# Mutating a minibinder against a MOSC domain-containing protein

The target was a MOSC domain-containing protein from Dermatophilaceae, and the starting design was a 63-residue minibinder. All structures and outcomes here were predicted by a structural model, so they are plausible but untested by experiment.

Target sequence: MSEQAQGPVVVTVAIYPTKGEAGQTLDAADIEAQGLAGDRRKKRPVHLVGAGETPETTRANLFLDLTDDQLGALLEHTVRVGDAALFISERPTGCPGVYAVVAESGRVAVGDHLTILPGSPA

Starting design: SNSKYYDYKYSVHELGPGRWIVLVLRRDKKKPGSAPEVAFLIKGIKTKKDAEALVEILKILLQ

Backbone model:
């Protein structure tokens, strides 16, 4: 079952400093309690999307090489991405992917893998 | 009462060997479609049992 040494990979990191303007792709970013450094402040600090999306199709932060259904299966799990840990908190209603809150701050880079951390509802 | 204003969700997570956290999310009852907020993020807990015990205390305090 767990033959994969690594999980899905981060293929793009993007921030959107100004509402309504084109975003910026980055090689790496620091994820802080309120979201990615340099991103505009949002109620949903991190937006993750799967394969087939770009910053132009969905203004997300982390673009991963897995399907949207696989990403949705991570709801209510905490994942490690680079040095950060993210709790996958909800599905957006009008766009693909998932939103996350930050469980542990850290740096994320293109090429980092996503792994599932142990946890449970309590 | 405390539950009059928020819905709370509690979870525990192991961020590394022997490094547990308690995550408490809340949502304003008057805004049921709004984003959940981090009410508490408590780190430095050594065991799952201790994290779960802390959740039970928080449930009492936040009711």
């Amino acid at each position: 079952m767990s033959e994969q040494a690594q999980g899905p990979v981060v293929v793009t990191v993007a921030i959107y400093p100004t509402k309504g303007e084109a975003g910026q792709t980055l090689d790496a970013a620091d994820i802080e309690a309120q979201g990615l450094a340099g991103d505009r402040r949002k109620k949903r600090p991190v937006h993750l999307v799967g394969a087939g999306e770009t910053p132009e199709t969905t203004r997300a932060n982390l673009f991963l090489d897995l399907t949207d259904d696989q990403l949705g299966a991570l709801l209510e799990h905490t994942v490690r991405v680079g040095d950060a840990a993210l709790f996958i908190s909800e599905r957006p209603t009008g766009c693909p992917g998932v939103y996350a809150v930050v469980a542990e701050s850290g740096r994320v880079a293109v090429g980092d893998h996503l792994t599932i951390l142990p946890g449970s509802p309590a | 009462s405390n539950s009059k204003y928020y819905d709370y969700k509690y979870s525990v997570h192991e961020l590394g060997p022997g490094r547990w956290i308690v995550l408490v999310l809340r949502r304003d009852k008057k805004k049921p479609g709004s984003a959940p907020e981090v009410a508490f993020l408590i780190k430095g807990i050594k065991t799952k049992k201790d994290a779960e015990a802390l959740v039970e205390i928080l449930k009492i305090l936040l009711q």

The binder's first strand paired with the target's C-terminal tail, with backbone hydrogen bonds from binder Y10, V12 and E14 to target A122, S120 and P118. Along that strand, K9 formed a salt bridge with target E76, H13 lay against target T78 and F87, and L15 met target R80 and E104.

On the binder's second strand, L23 and L25 covered target F87, while R19 and R27 formed salt bridges with target E104 and E90. A binder loop carrying G33, A35 and P36 reached target K43, R44 and E90. The third strand set V38 and L41 against target V101 and A103, and V55 and K59 in the binder's helix met target A122.

## 1. Y10→T

Y10→T came out ahead of the starting design in the prediction. The binder's tyrosine had held target A122 through a hydrogen bond between backbones. Threonine kept it and added another to the A122 backbone. That bond, together with threonine's preference for strands, may have steadied the pairing with the tail. This became the working design.

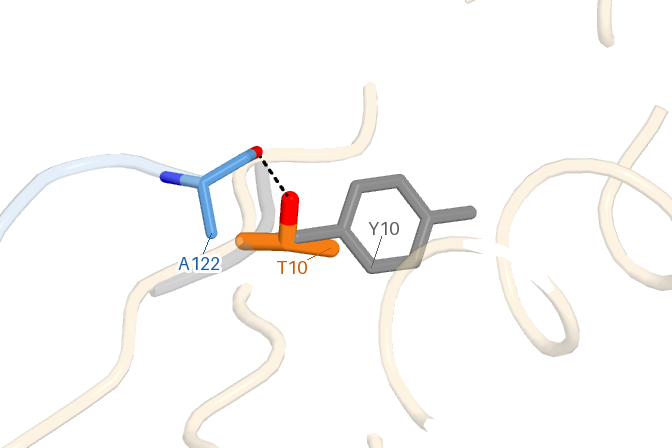
Y10→T beside target A122, with the old side chain in gray, the new one in orange and the target in blue. Each close-up shows one of several predicted models, with close polar atoms joined by dashes; a bond that most other predictions lack is treated as absent in the text.

## 2. D7→E

With D7→E, the prediction was about level with the working design. Neither acid made a lasting target contact from this spot on the binder's first strand, so the extra length apparently had nothing to reach. The salt bridge from binder R27 to target E90 disappeared at no evident cost. D7 stayed.

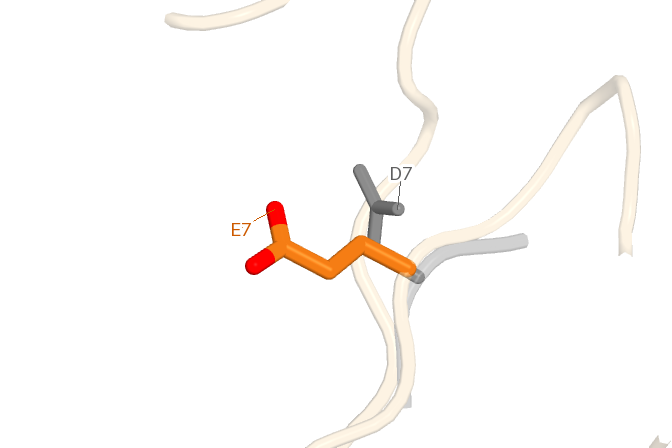
D7→E, with no target residue near enough to draw.

## 3. L41→I

L41→I came out neither ahead nor behind. Both isomers rested on target A103 from the binder's third strand, which suggested that either hydrophobic shape would serve. Elsewhere, binder T10 lost its added bond to target A122, and binder R27 and P36 let go of target E90. The mutation was not kept.

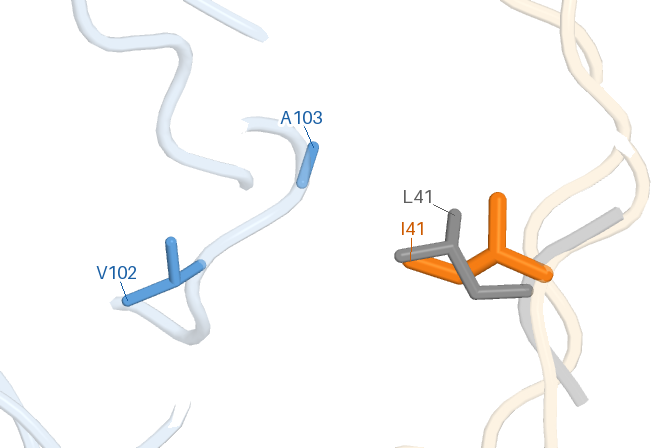
L41→I next to target V102 and A103.

## 4. L15→T

The prediction put L15→T far behind. Leucine, on the binder's first strand, had leaned on target E104 while its backbone hydrogen-bonded to target R80. With threonine the binder could not be placed reliably, leaving no new contacts to interpret. A short polar side chain may have been unable to replace leucine's packing. L15 was retained.

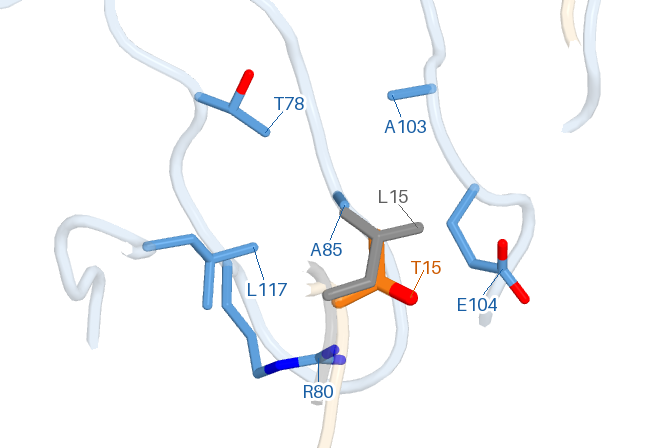
L15→T among target T78, R80, A85, A103, E104 and L117.

## 5. A35→G

A35→G fell far behind the working design. Alanine in the binder's loop had nestled against target K43 and R44, whereas glycine only grazed target R44 and E90. A new backbone hydrogen bond from binder S34 to target R44 did not compensate. Removing the methyl group probably cost a close fit and loosened the loop, and the mutation was dropped.

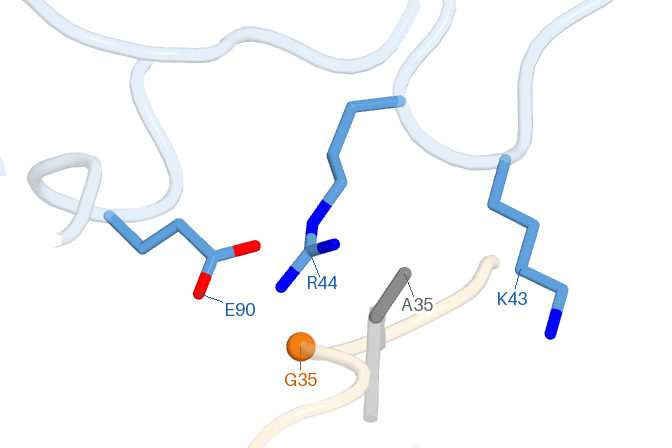
A35→G near target K43, R44 and E90.

## 6. S11→G

S11→G came out behind in the prediction. The binder's serine had only brushed target F87 and the tail from S120 to A122, and glycine still brushed the tail, so the contacts explained little. Glycine's flexibility may have weakened the first strand where it paired with the target. Serine stayed.

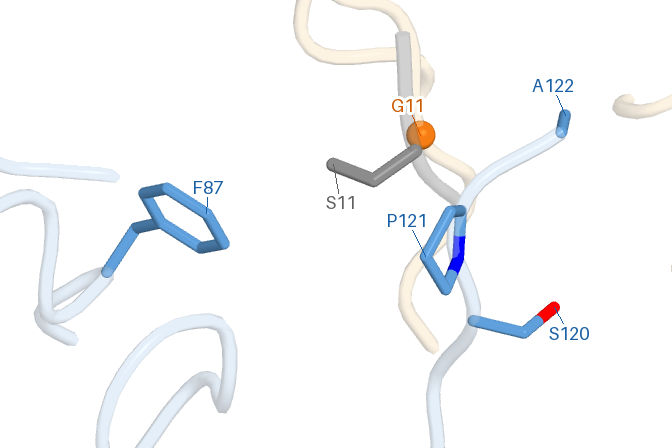
S11→G with target F87, S120, P121 and A122.

## 7. E56→K

In the prediction, E56→K moved ahead. Neither glutamate nor lysine held a steady target contact from this position in the binder's helix, so contacts did not explain the gain. Reversing the charge could have altered longer-range electrostatics or the binder's own stability. The working design became Y10→T/E56→K.

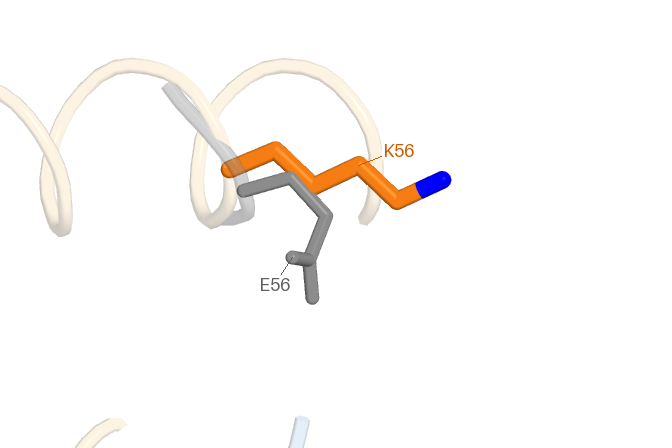
E56→K, with no target residue within drawing distance.

## 8. L15→Y

L15→Y landed far behind the working design. Where the binder's leucine had engaged target R80 and E104, tyrosine left the model without a trustworthy arrangement of the complex. A bulky ring tipped with a hydroxyl may have suited this site in neither shape nor polarity. It was set aside.

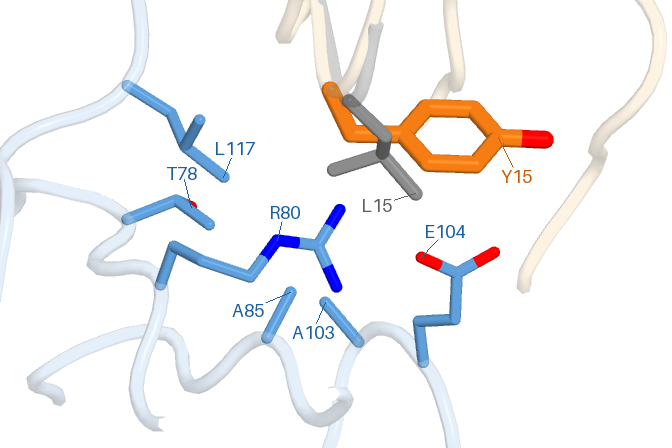
L15→Y laid onto the earlier design's pose, among target T78, R80, A85, A103, E104 and L117.

## 9. R19→Y

The design carrying R19→Y came out behind. Arginine on the binder's second strand had formed a salt bridge with target E104, despite sitting near the like charge of target R80. Tyrosine removed that repulsion but offered E104 only a hydrogen bond. The charge pair seemed to be worth more than the relief, and R19 remained.

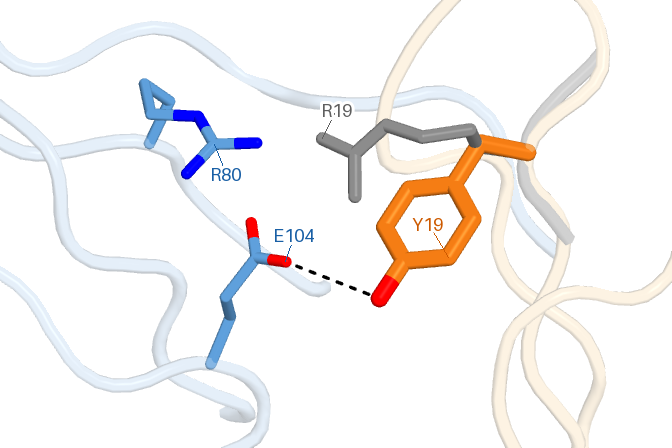
R19→Y beside target R80 and E104.

## 10. A35→L

A35→L finished far behind in the prediction. Alanine had fitted against target K43 and R44; leucine lay against target R44, E90 and Y99 instead, and binder G33 lost its backbone hydrogen bond to R44. The larger side chain probably disturbed how the binder's loop sat. Alanine was kept.

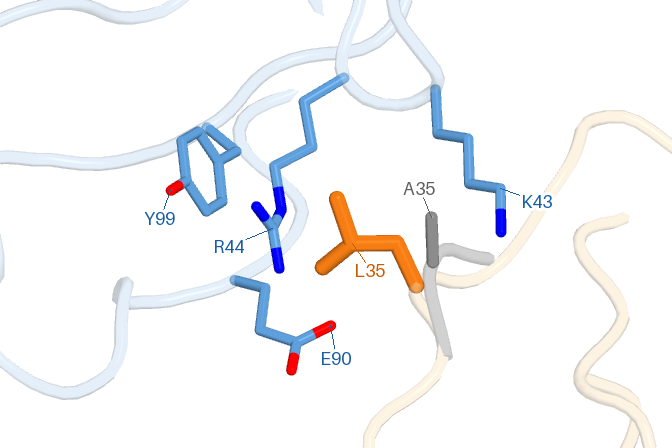
A35→L among target K43, R44, E90 and Y99.

## 11. V12→T

V12→T put the design behind. Threonine preserved the binder's backbone pairing with target S120 but lost valine's packing against target A122, and binder T10 lost its added bond to that residue. Since valine and threonine have nearly the same shape, the likely cost was trading a methyl for a hydroxyl where the tail rested. V12 stayed.

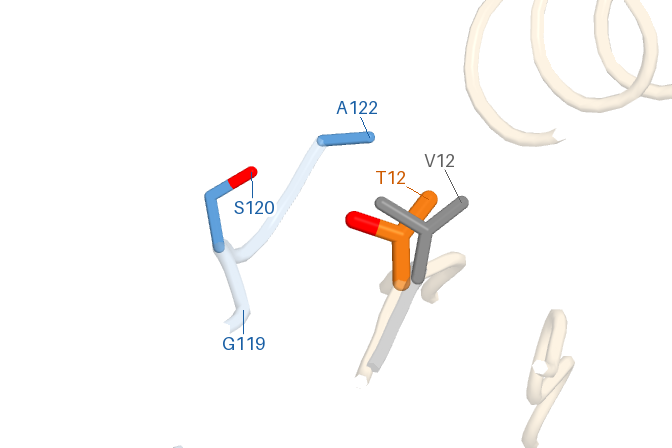
V12→T alongside target G119, S120 and A122.

## 12. H13→A

H13→A came out ahead in the prediction. Histidine on the binder's first strand had hydrogen-bonded to target T78 and pressed on both T78 and F87, while alanine kept only the T78 packing. Around it, binder S11 settled onto target F87, binder W20 onto target P118 and binder L25 onto target V101, although binder V12 lost its packing with target A122.

The smaller side chain may have let its neighbours sit closer, outweighing the lost hydrogen bond. The working design became Y10→T/H13→A/E56→K.

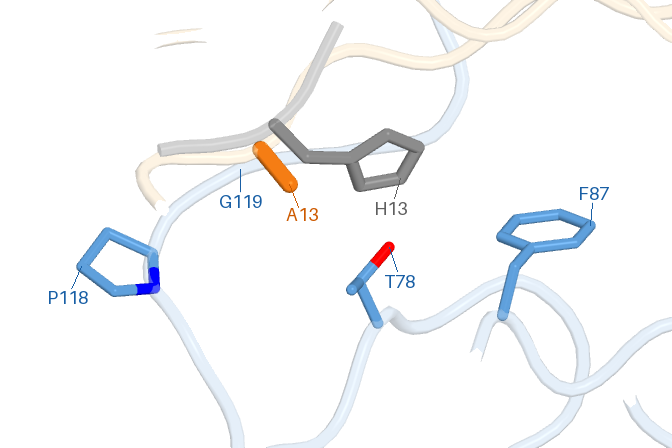
H13→A with target T78, F87, P118 and G119.

## 13. S11→Y

S11→Y roughly tied with the working design. Serine had by now been resting on target F87; tyrosine spread across target E76, F87 and P121 and hydrogen-bonded to E76. Binder V12 regained target A122, but binder W20 and L25 lost their packing with target P118 and V101. The gains and losses may have cancelled, and S11 was retained.

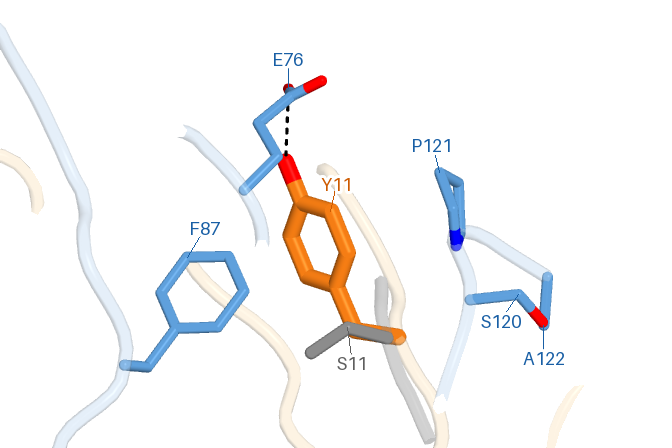
S11→Y among target E76, F87, S120, P121 and A122.

## 14. A35→L

Tried on the working design that now included H13→A, A35→L again came out far behind. This time leucine lay against target K43 and R44 just as alanine had, so the contacts alone did not explain the drop. Taken with the glycine result, it suggested that the binder's loop fitted best with a single methyl here. A35 stayed.

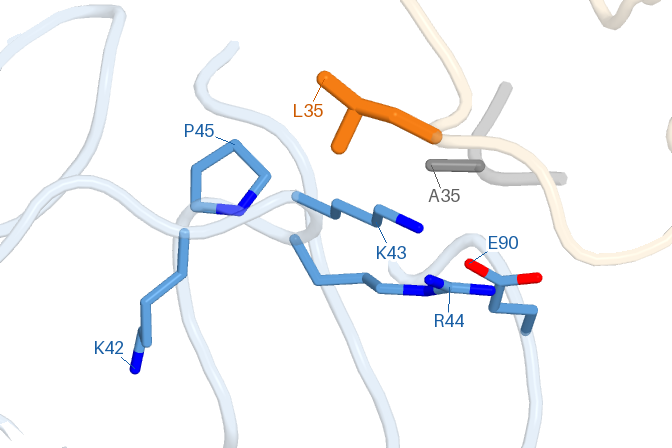
A35→L near target K42, K43, R44, P45 and E90.

## 15. L23→F

The prediction placed L23→F behind. Phenylalanine on the binder's second strand kept leucine's contact with target F87 and also reached target V101, while binder K9 gained a hydrogen bond to the backbone of target S89. The added contacts did not account for the result; perhaps the rigid ring fitted less comfortably between the two proteins. The mutation was discarded.

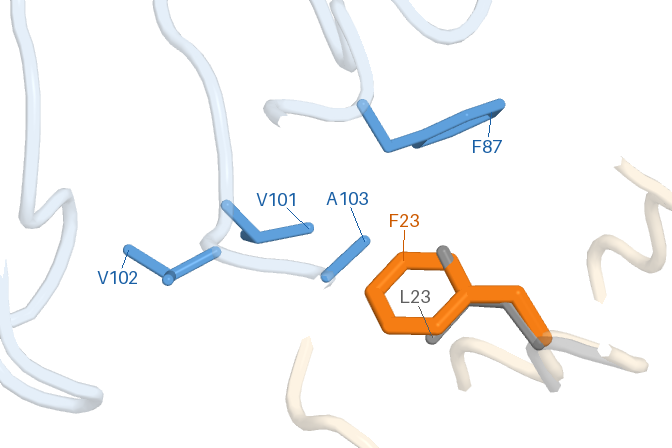
L23→F facing target F87, V101, V102 and A103.

## 16. L23→A

L23→A dropped far behind the working design. Leucine had covered target F87, but alanine made no lasting target contact. Binder T10 also lost its added bond to target A122, and binder W20 and L25 slipped off target P118 and V101. Leucine stayed, apparently filling a hydrophobic space that alanine left open and phenylalanine crowded.

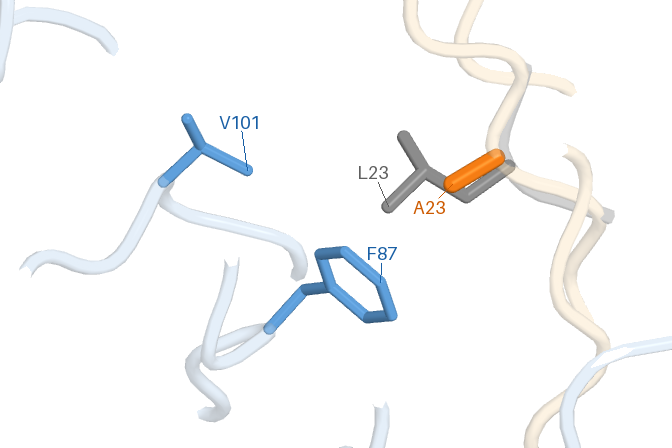
L23→A opposite target F87 and V101.

## 17. L15→F

With L15→F, the design came out behind. Phenylalanine lay across target R80, A84, A85, E104 and L117, but the backbone hydrogen bond to R80 was gone. Binder R19 was no longer close to target R80 and lost its salt bridge with target E104, which paired and packed with binder K43 instead.

A nonpolar ring seemed better tolerated than threonine or tyrosine, though its bulk may have upset the surrounding polar contacts. L15 was kept.

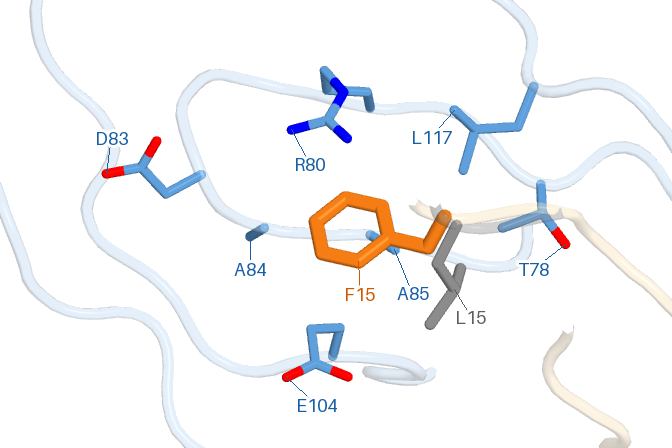
L15→F among target T78, R80, D83, A84, A85, E104 and L117.

## 18. S34→A

S34→A left the prediction essentially unchanged. Serine and alanine each only skimmed target R44 from the binder's loop, so the hydroxyl appeared to contribute little. Binder R27 came near the like charge of target R44 without a clear penalty. The mutation was not carried forward.

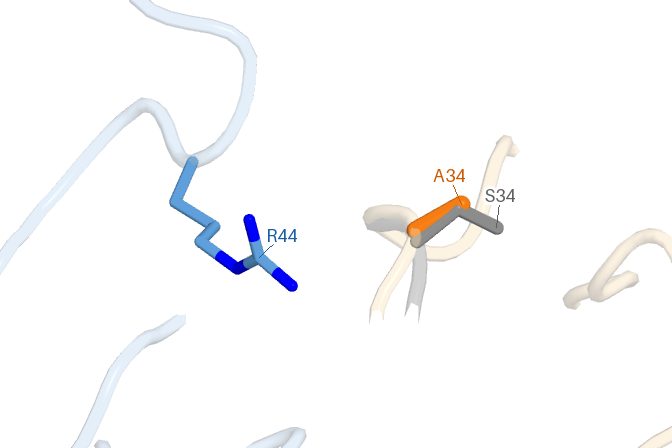
S34→A beside target R44.

## The final design

The best design was Y10→T/H13→A/E56→K, which came out far ahead of the starting design and had a confidently predicted interface.

Final sequence: SNSKYYDYKTSVAELGPGRWIVLVLRRDKKKPGSAPEVAFLIKGIKTKKDAEALVKILKILLQ

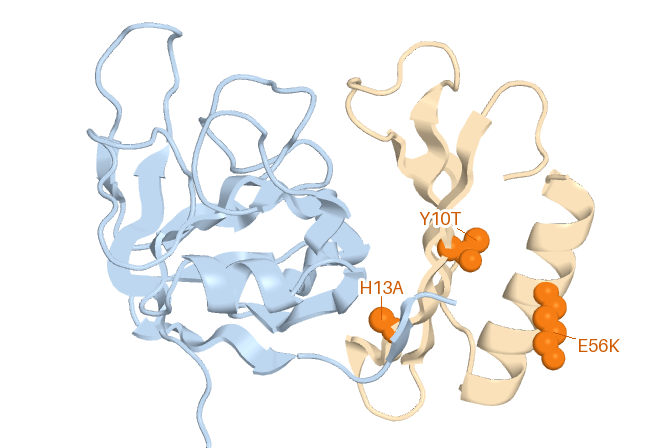
The whole final complex, with the target in pale blue, the binder in pale orange and the side chains of Y10→T/H13→A/E56→K as orange spheres.

## What this target wants from a binder

The predictions favored a binder strand paired with the target's tail through the backbones of positions 10, 12 and 14. Threonine suited binder position 10, nonpolar valine suited 12, and a small alanine did better than histidine at 13, facing target T78. Glycine at binder position 11 was unfavorable, while tyrosine there brought no net gain.

Against the target's hydrophobic patch of F87, V101 and A103, the modelled interface relied on binder L23, L25, V38 and L41. Position 23 preferred leucine to a smaller or an aromatic side chain, whereas 41 also accepted isoleucine. Near target R80 and E104, the predictions favored leucine at binder position 15 and a positively charged arginine at 19. Against target K43 and R44, they strongly favored alanine at binder position 35. Salt bridges from binder K9 and R27 to target E76 and E90 were present in the final design, though neither binder residue was mutated. Lysine at binder position 56 helped without a steady contact.

The largest predicted losses, and so the changes most worth avoiding, came from threonine or tyrosine at binder position 15, alanine at 23, and glycine or leucine at 35. Larger side chains that touched more of the target did not come out ahead; the predictions favored side chains sized to the available space.